# A minibinder against a Streptomyces acyl-CoA thioesterase-like protein

The target was an acyl-CoA thioesterase-like C-terminal domain-containing protein from Streptomyces, and the binder had 65 residues.

Target sequence: MLRRRRRPARAARGPGSSAIADRLWLKLDPSTLGWALGQPSGKGEMRAWFGLADGRDADPLSLLLAVDALPPTAFEMGLSGWVPTIELTVHVRAKPAPGPLRVAITTRNLAGGFLEEDAEVWDSADRLVAQSRQLARARLR

Starting design: MDFLNFKIKIEPEKYPDDDDVYIVKLTMSNNEKIIKKVFHFDTFDELKIMYEIIDKLADIFYKER

A model of the two together, with the target as the first chain:
Amino acid sequence: MLRRRRRPARAARGPGSSAIADRLWLKLDPSTLGWALGQPSGKGEMRAWFGLADGRDADPLSLLLAVDALPPTAFEMGLSGWVPTIELTVHVRAKPAPGPLRVAITTRNLAGGFLEEDAEVWDSADRLVAQSRQLARARLR
Amino acid sequence: MDFLNFKIKIEPEKYPDDDDVYIVKLTMSNNEKIIKKVFHFDTFDELKIMYEIIDKLADIFYKER
């Protein structure tokens, strides 16, 4: 009997009460998914396509979502669990052209229980539309 | 939109009756002005926090009512 499924409470309808996945979509680049197959690369790099779930074109505020929407680069460093953001700085460089965004995130340093995560966001016209740096807490276990 | 830089700092704050309260400090700036906002959340779900901040900013920047 497959009819009894765990369902989300409902489709997202607004901020503060919605499932996050209902407002955006991601398509992760398979070449950066080794961590999901139990083989993290150790390079601290991840890439994805990003868009809004309702099909609207991204705007400058959507870039704040895009830089923080991917799984943490800590997974590529072989870490697991909760990697909370402490501080995030975002520079919006331009209004995105219509179409999906490309997001690339990298971490170069894991030290003292913290890591930085840098993001770049490129639009469909191959323009850099946003870049960011965050400091996050890295659980060593 | 006038602002080019956004800085978001998330600080846990714990009170006797306010477990899981997080202070989120937002600084928005461009070449001419700096605006600071403070938000409080009862959860540390980053995307949920970002959605709520973005919705409040959209009300400020895009709506005229």
């Amino acid at each position: 009997m497959l009819r009894r499924r765990r369902r989300p409470a409902r489709a997202a309808r607004g901020p503060g009460s919605s499932a996050i996945a209902d407002r955006l979509w991601l398509k992760l680049d398979p070449s950066t998914l080794g961590w999901a197959l139990g083989q993290p690369s150790g390079k601290g790099e991840m890439r994805a396509w990003f868009g809004l779930a309702d099909g609207r074109d991204a705007d400058p505020l959507s870039l704040l979502l895009a830089v923080d929407a991917l799984p943490p680069t800590a997974f590529e460093m072989g870490l697991s669990g909760w990697v909370p953001t402490i501080e995030l700085t975002v520079h919006v460089r331009a209004k995105p052209a219509p179409g999906p965004l490309r997001v690339a995130i990298t971490t170069r340093n894991l030290a003292g229980g913290f890591l930085e995560e840098d993001a770049e966001v490129w639009d469909s016209a191959d323009r850099l539309v946003a870049q960011s740096r965050q400091l996050a807490r890295a659980r060593l276990r | 939109m006038d602002f080019l830089n956004f800085k978001i700092k998330i600080e846990p704050e714990k009170y006797p009756d306010d477990d899981d309260v997080y202070i989120v400090k937002l600084t928005m700036s461009n070449n001419e002005k700096i605006i600071k906002k403070v938000f409080h959340f009862d959860t540390f779900d980053e995307l949920k926090i970002m959605y709520e901040i973005i919705d409040k900013l959209a009300d400020i920047f895009y709506k005229e009512r």

The binder's first strand lay along the target's I86–V92 strand, joined by backbone hydrogen bonds from L4, F6, I8 and I10, while binder K7 formed a salt bridge with target E87. The binder's helix laid L47, M50, Y51, I54 and L57 across a largely nonpolar patch comprising target I20, L61, L64, L65 and A69.

All structures were computed, and the effect of each change was inferred from a model's assessment of the interface rather than measured. Each mutant was made from, and compared with, the best design so far, called the baseline.

## L4F, L47I and M50H

If tested, this mutant would be expected to come out behind the baseline. Binder L4 had paired with target V92, while L47 and M50 had rested on target A69 and L64. The mutant could not be placed reliably. A polar histidine may have suited the leucine surface less than methionine did, but the three changes were not separated.

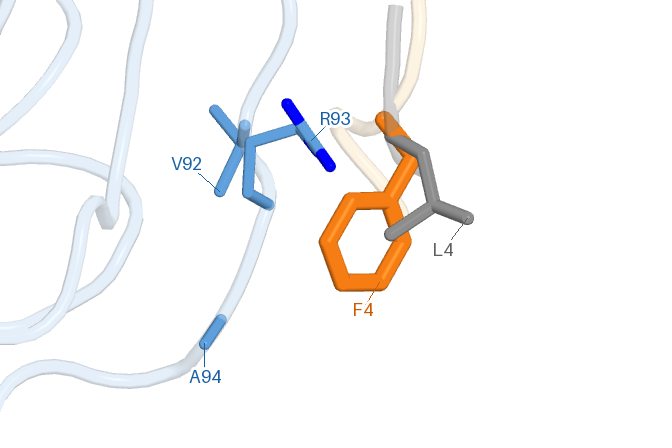
L4F near target V92, R93 and A94, with the old side chain gray, the new one orange and target residues blue. The close-ups each come from a single predicted structure, whose polar contacts are dashed; the description keeps to bonds found in a majority of the models.

## E46H, L47F and Y51E

Predicted binding stayed about level. The binder shifted, F47 and E51 found no lasting partners, and M50 left target L64. Histidine at 46 gave up hydrogen bonds to target T85, but also removed a negative charge from beside target D68, which may have offset the losses.

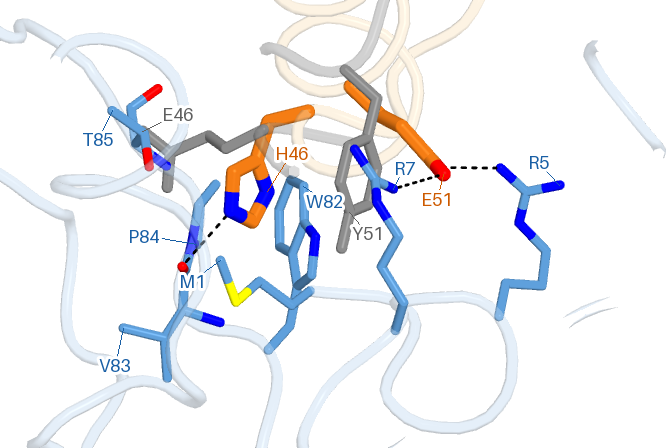
Y51E and E46H, with the old binder laid onto the new pose, near target W82, V83, P84 and T85.

## K9R and Y51L

The modelled hold on the target loosened greatly. Binder K9 had only grazed the target strand, whereas Y51 had packed against target I20, R23 and L65 and hydrogen-bonded to the I20 backbone. Leucine has neither tyrosine's reach nor its hydroxyl, but with no dependable structure for the mutant, the cause remained open.

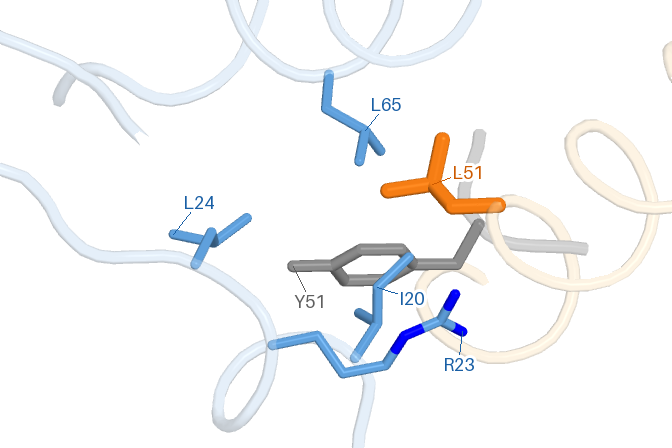
Y51L among target I20, R23, L24 and L65.

## K9R, I10F and A58R

The predicted change in binding was a large increase, and this mutant became the baseline. Binder R9 formed a salt bridge with target E87, which lysine had hardly reached. On the helix, R58 lay against target L61, formed a salt bridge with D59 and hydrogen-bonded to S62. Arginine suits such a border, since its nonpolar stem can cover a leucine while its charged tip reaches polar neighbours.

In the shifted pose, binder F10 only brushed target L88 and lacked isoleucine's backbone bond to I86. The arginines offered the likelier explanation, although no change was isolated.

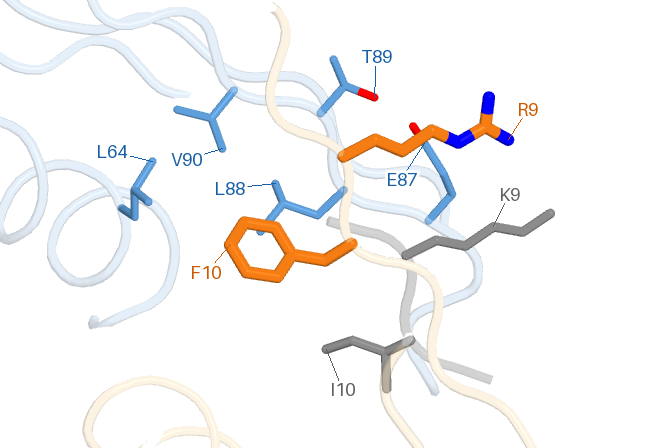
I10F and K9R, with the old binder laid onto the new pose, near target E87, L88, T89 and V90.

## N5P and F10I

For this mutant, predicted affinity declined. The binder moved, so that P5 met target R93, where asparagine had lacked a steady partner, and I10 paired with target L88. Binder K48 lost target I20. Proline has no backbone NH and fits poorly in most strands, so it may have cost more than the new contacts returned.

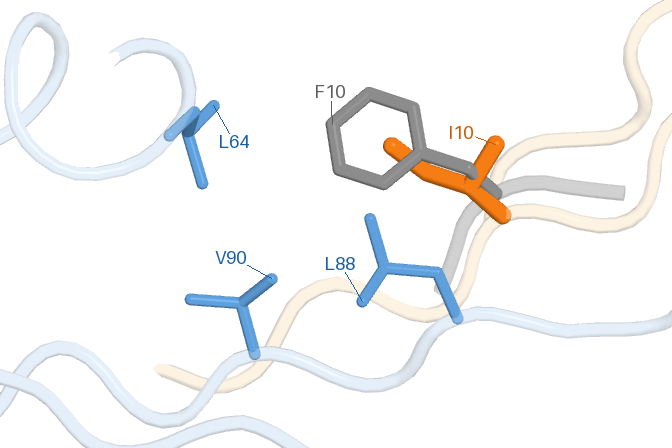
F10I beside target L64, L88 and V90.

## F10Q and D45E

This pair would be expected to fall far behind the baseline in a test. Binder F10 had lightly touched target L88, and D45 had hydrogen-bonded to target S18. No convincing pose emerged. Glutamine may have been too polar for its surroundings, or the longer glutamate may have misplaced the carboxylate.

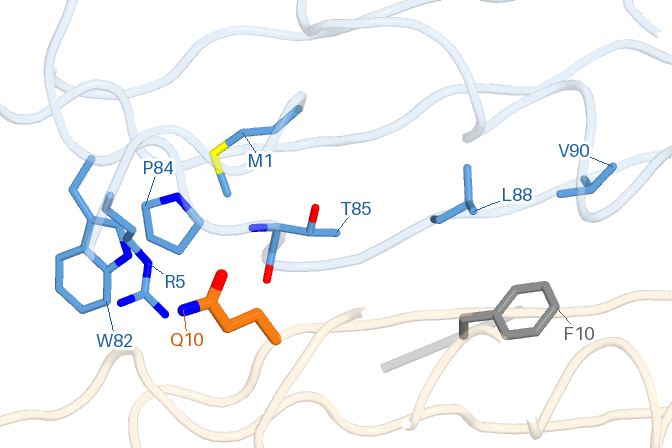
F10Q, with the mutant laid onto the earlier pose, near target P84, T85, L88 and V90.

## L4I, L47V and Y51L

Binding was predicted to remain about the same. The smaller helix residues covered less of the target: V47 kept I20 but lost A69, and L51 kept R23 and L65 but lost I20. In possible compensation, binder I4 made a backbone bond to target V92, and binder D55 formed a salt bridge with target R23. Leucine at 51 was thus tolerated in this setting.

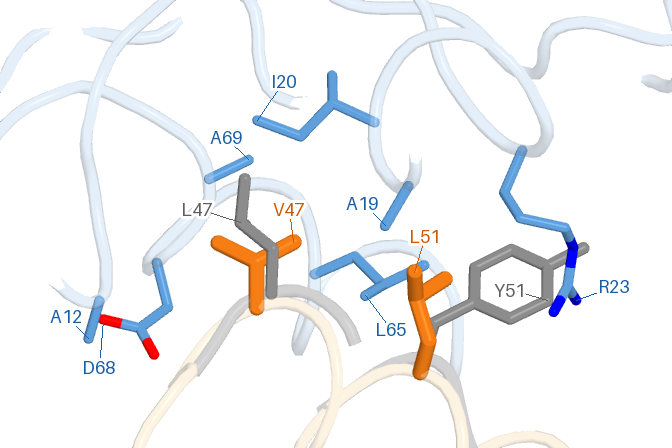
L47V and Y51L near target I20, R23, L65 and A69.

## L4E, R9K and Y15D

The computed hold was essentially unchanged. Binder L4 had barely met target V92, whereas E4 packed against P60 and K95 and paired with A94. Binder F6 now paired with V92, suggesting that the strand could sit further along its partner without penalty. Binder K9 preserved the salt bridge to target E87, so either positive side chain could supply it. At 15, aspartate lost only a faint contact with target R5.

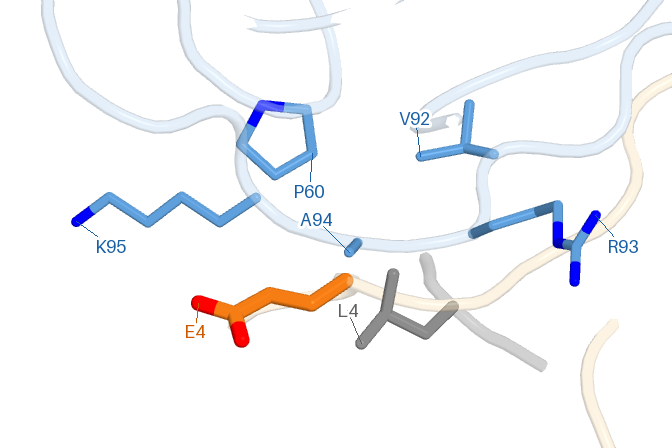
L4E near target P60, V92, A94 and K95.

## F3V, I54L and L57K

The model indicated a large decrease in binding. Binder V3, like the phenylalanine before it, hardly touched the target. On the helix, L54 retained target L61 and L64 but lost L65, and K57 gave up the leucine's contact with L61. Poorer coverage of this leucine cluster was a plausible cause, since isoleucine and leucine branch differently and lysine favors water.

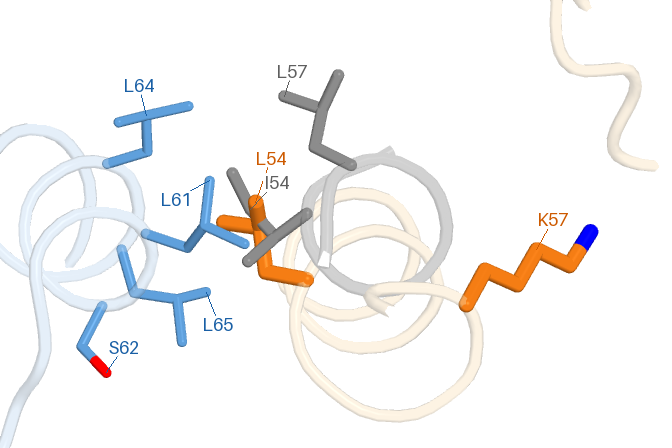
I54L and L57K near target L61, S62, L64 and L65.

## D17I and L47H

Predicted affinity held roughly steady. Binder residue 17 made no lasting contact in either form. H47 kept the leucine's packing on target I20 and A69 and added a hydrogen bond to the D68 backbone. This site could apparently accept a polar ring that both packed and found a bonding partner.

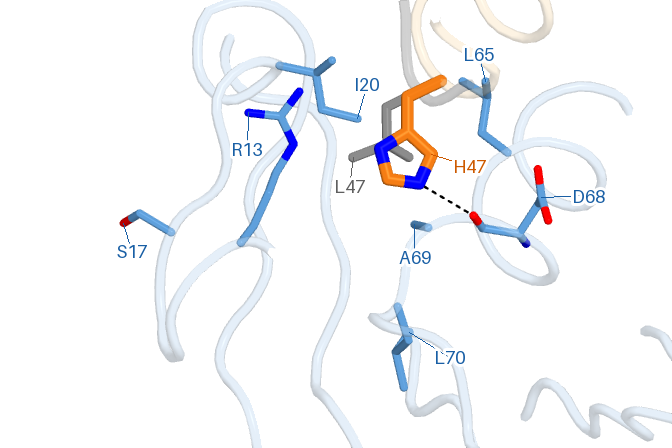
L47H near target I20, L65, D68 and A69.

## D19R and Y22R

If tested, this mutant should come out ahead, and it became the new baseline. Neither binder position, one in a loop and one in the second strand, touched the target steadily before or after. The only new contact was between binder N5 and target H91. The contacts did not explain the gain, which may have reflected an indirect effect on the binder's fold or charge.

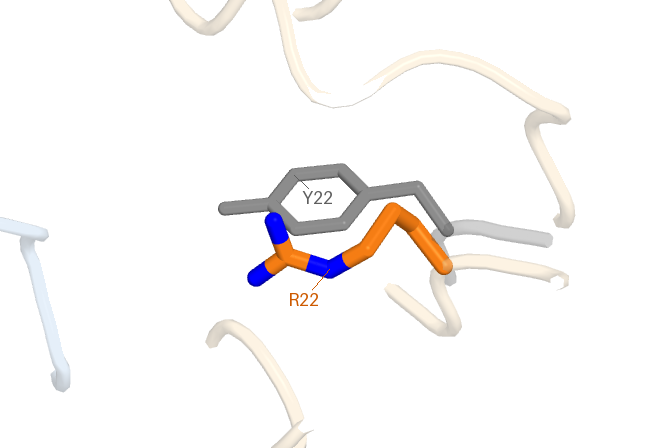
Y22R, with no target residue close enough to be drawn.

## F44Y, E46Q and Y51L

Modelled binding stayed near the baseline. Binder residue 44 remained marginal, trading a light touch on target P8 for one on W82. Q46 replaced the like-charge encounter with target D68 by a hydrogen bond and kept its bond to T85, while L51 again lost target I20. These effects may have cancelled in the shifted pose.

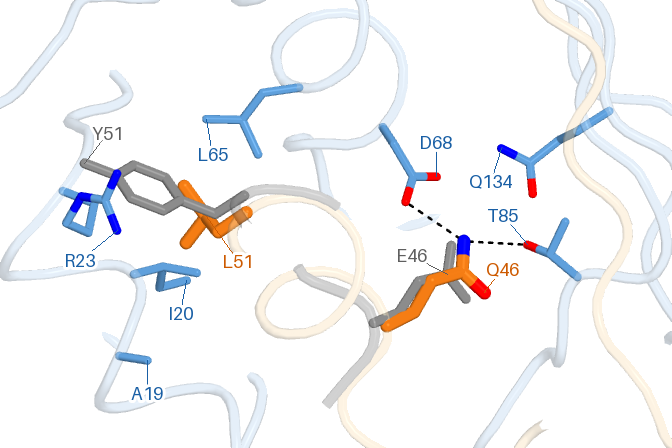
E46Q and Y51L near target I20, R23, L65, D68 and T85.

## F10I and P12V

The predicted hold weakened sharply. In this baseline, binder F10 packed on target T85 and paired with I86, while P12 had no steady partner. In the mutant, V12 took over I86 and I10 moved to L88, a slip of two residues. Binder L4 lost its bond to target V92, and N5 and F6 left H91 and L61. Replacing proline supplied a backbone NH, which may have encouraged this alternative pairing.

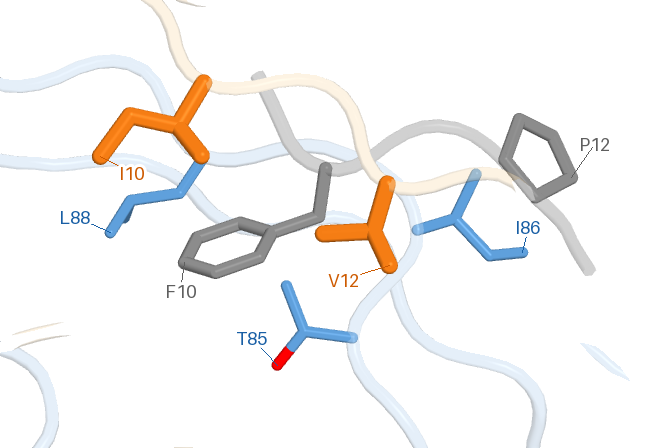
F10I and P12V, with the old binder laid onto the new pose, beside target T85, I86 and L88.

## I8V, Y51L and I54V

The computed effect on binding was a decrease. Binder I8 had paired with target L88, but V8 paired with V90 and packed on L64. V54 still touched all three target leucines, while L51 lost I20, and binder R58 came near the like-charged target R23. Shortening three side chains together may have left a looser fit, despite a salt bridge gained between binder D55 and R23.

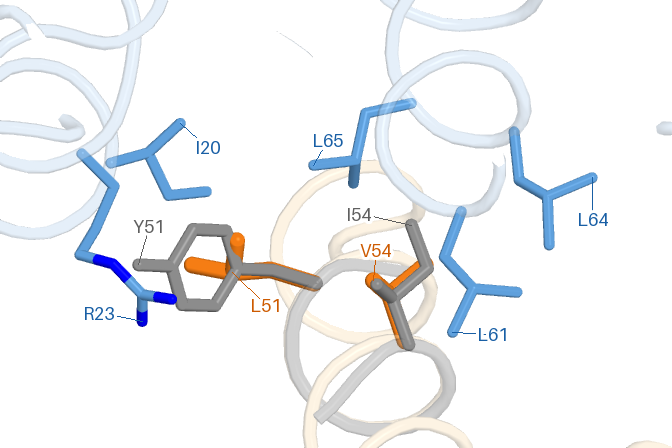
I54V and Y51L near target I20, R23, L61, L64 and L65.

## N5P and L47D

Affinity was predicted to fall. Binder L47 had nestled among target S18, I20, L24, L65 and A69, of which aspartate retained only I20. A carboxylate is costly to bury among nonpolar groups, especially near the acidic target D68. Proline may also have contributed, as binder residue 5 moved from target H91 to R93 and the L4 backbone bond to V92 disappeared.

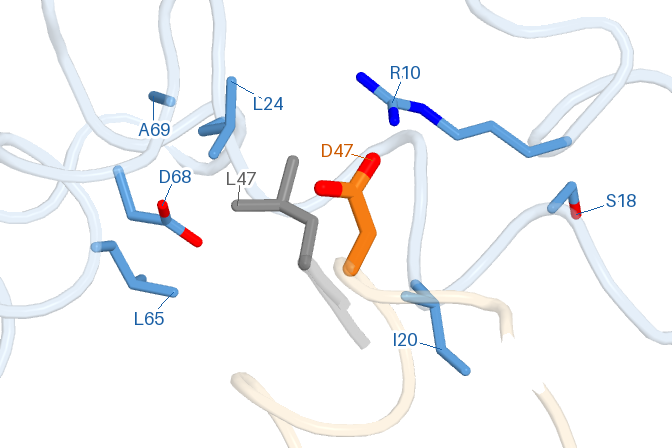
L47D among target S18, I20, L24, L65, D68 and A69.

## F6L, Y51Q and F61H

This mutant would be expected to trail the baseline. Binder L6 kept its backbone bond to target V90 and its packing on L64, but no longer reached L61 or V92. Q51 retained only target R23, and binder H61 lost the phenylalanine's contact with target L61. All three changes withdrew nonpolar surface, probably leaving the target's patch less well covered.

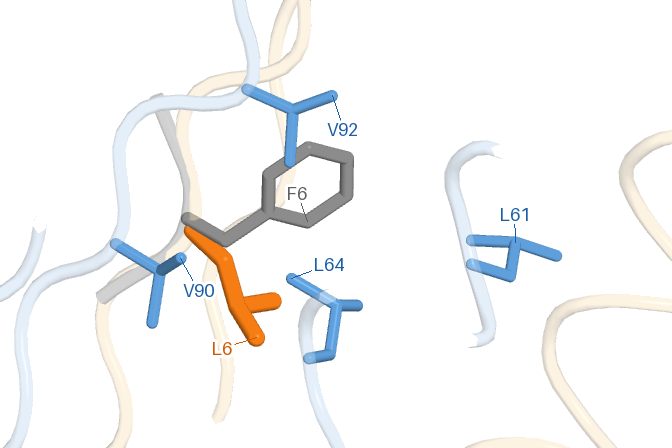
F6L among target L61, L64, V90 and V92.

## D20N and Y62F

Predicted binding was little altered. Binder residue 20 had no steady partner in either form, and removing the Y62 hydroxyl cost only a glancing contact with target D59, consistent with both positions being peripheral.

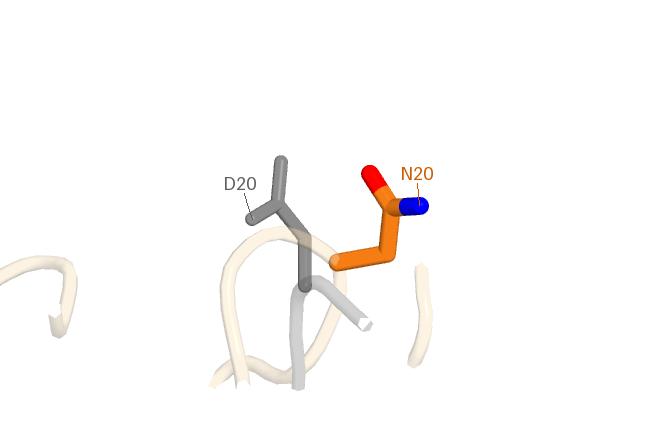
D20N, with no target residue close enough to be drawn.

## What the predictions favored

The best design carried K9R, I10F, D19R, Y22R and A58R. Its modelled interface was confident, and its predicted binding far exceeded that of the start.

Final design: MDFLNFKIRFEPEKYPDDRDVRIVKLTMSNNEKIIKKVFHFDTFDELKIMYEIIDKLRDIFYKER

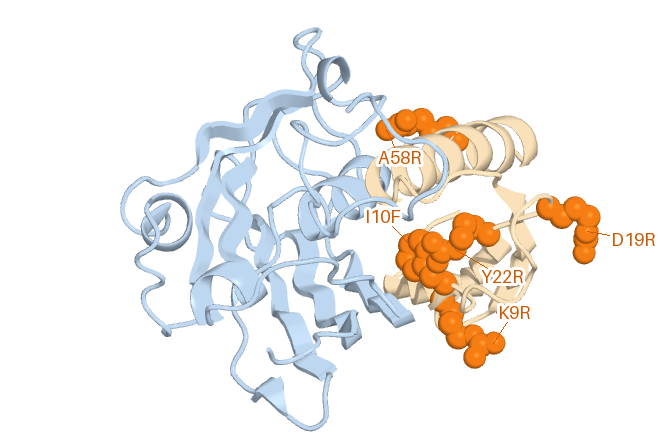
The final complex, with the target pale blue, the binder pale orange and side chains that differ from the start shown as orange spheres.

The predictions favored a binder strand paired with target I86–V92 through positions 4, 6, 8 and 10, with large nonpolar residues at 6, 8 and 10 and positive side chains at 7 and 9 near target E87. Position 4 accepted isoleucine or glutamate. Mutants with proline at 5, or without phenylalanine at 10 once it had been introduced, fared worse, though always alongside other changes.

On the helix, the models favored nonpolar cover for target L61, L64 and L65 from binder M50, I54, L57 and F61, with R58 reaching target D59 and S62 at the border. Binder L47 and Y51 extended this cover to target I20 but were more tolerant of replacement. Nearby, binder D45 bonded to target S18, and position 46 accepted glutamate or glutamine against T85. The arginines at 19 and 22 were favored as a pair for no evident reason. The combinations to avoid, by these predictions, were those that placed aspartate at 47, reshaped I54, or put polar side chains over the target's leucine cluster.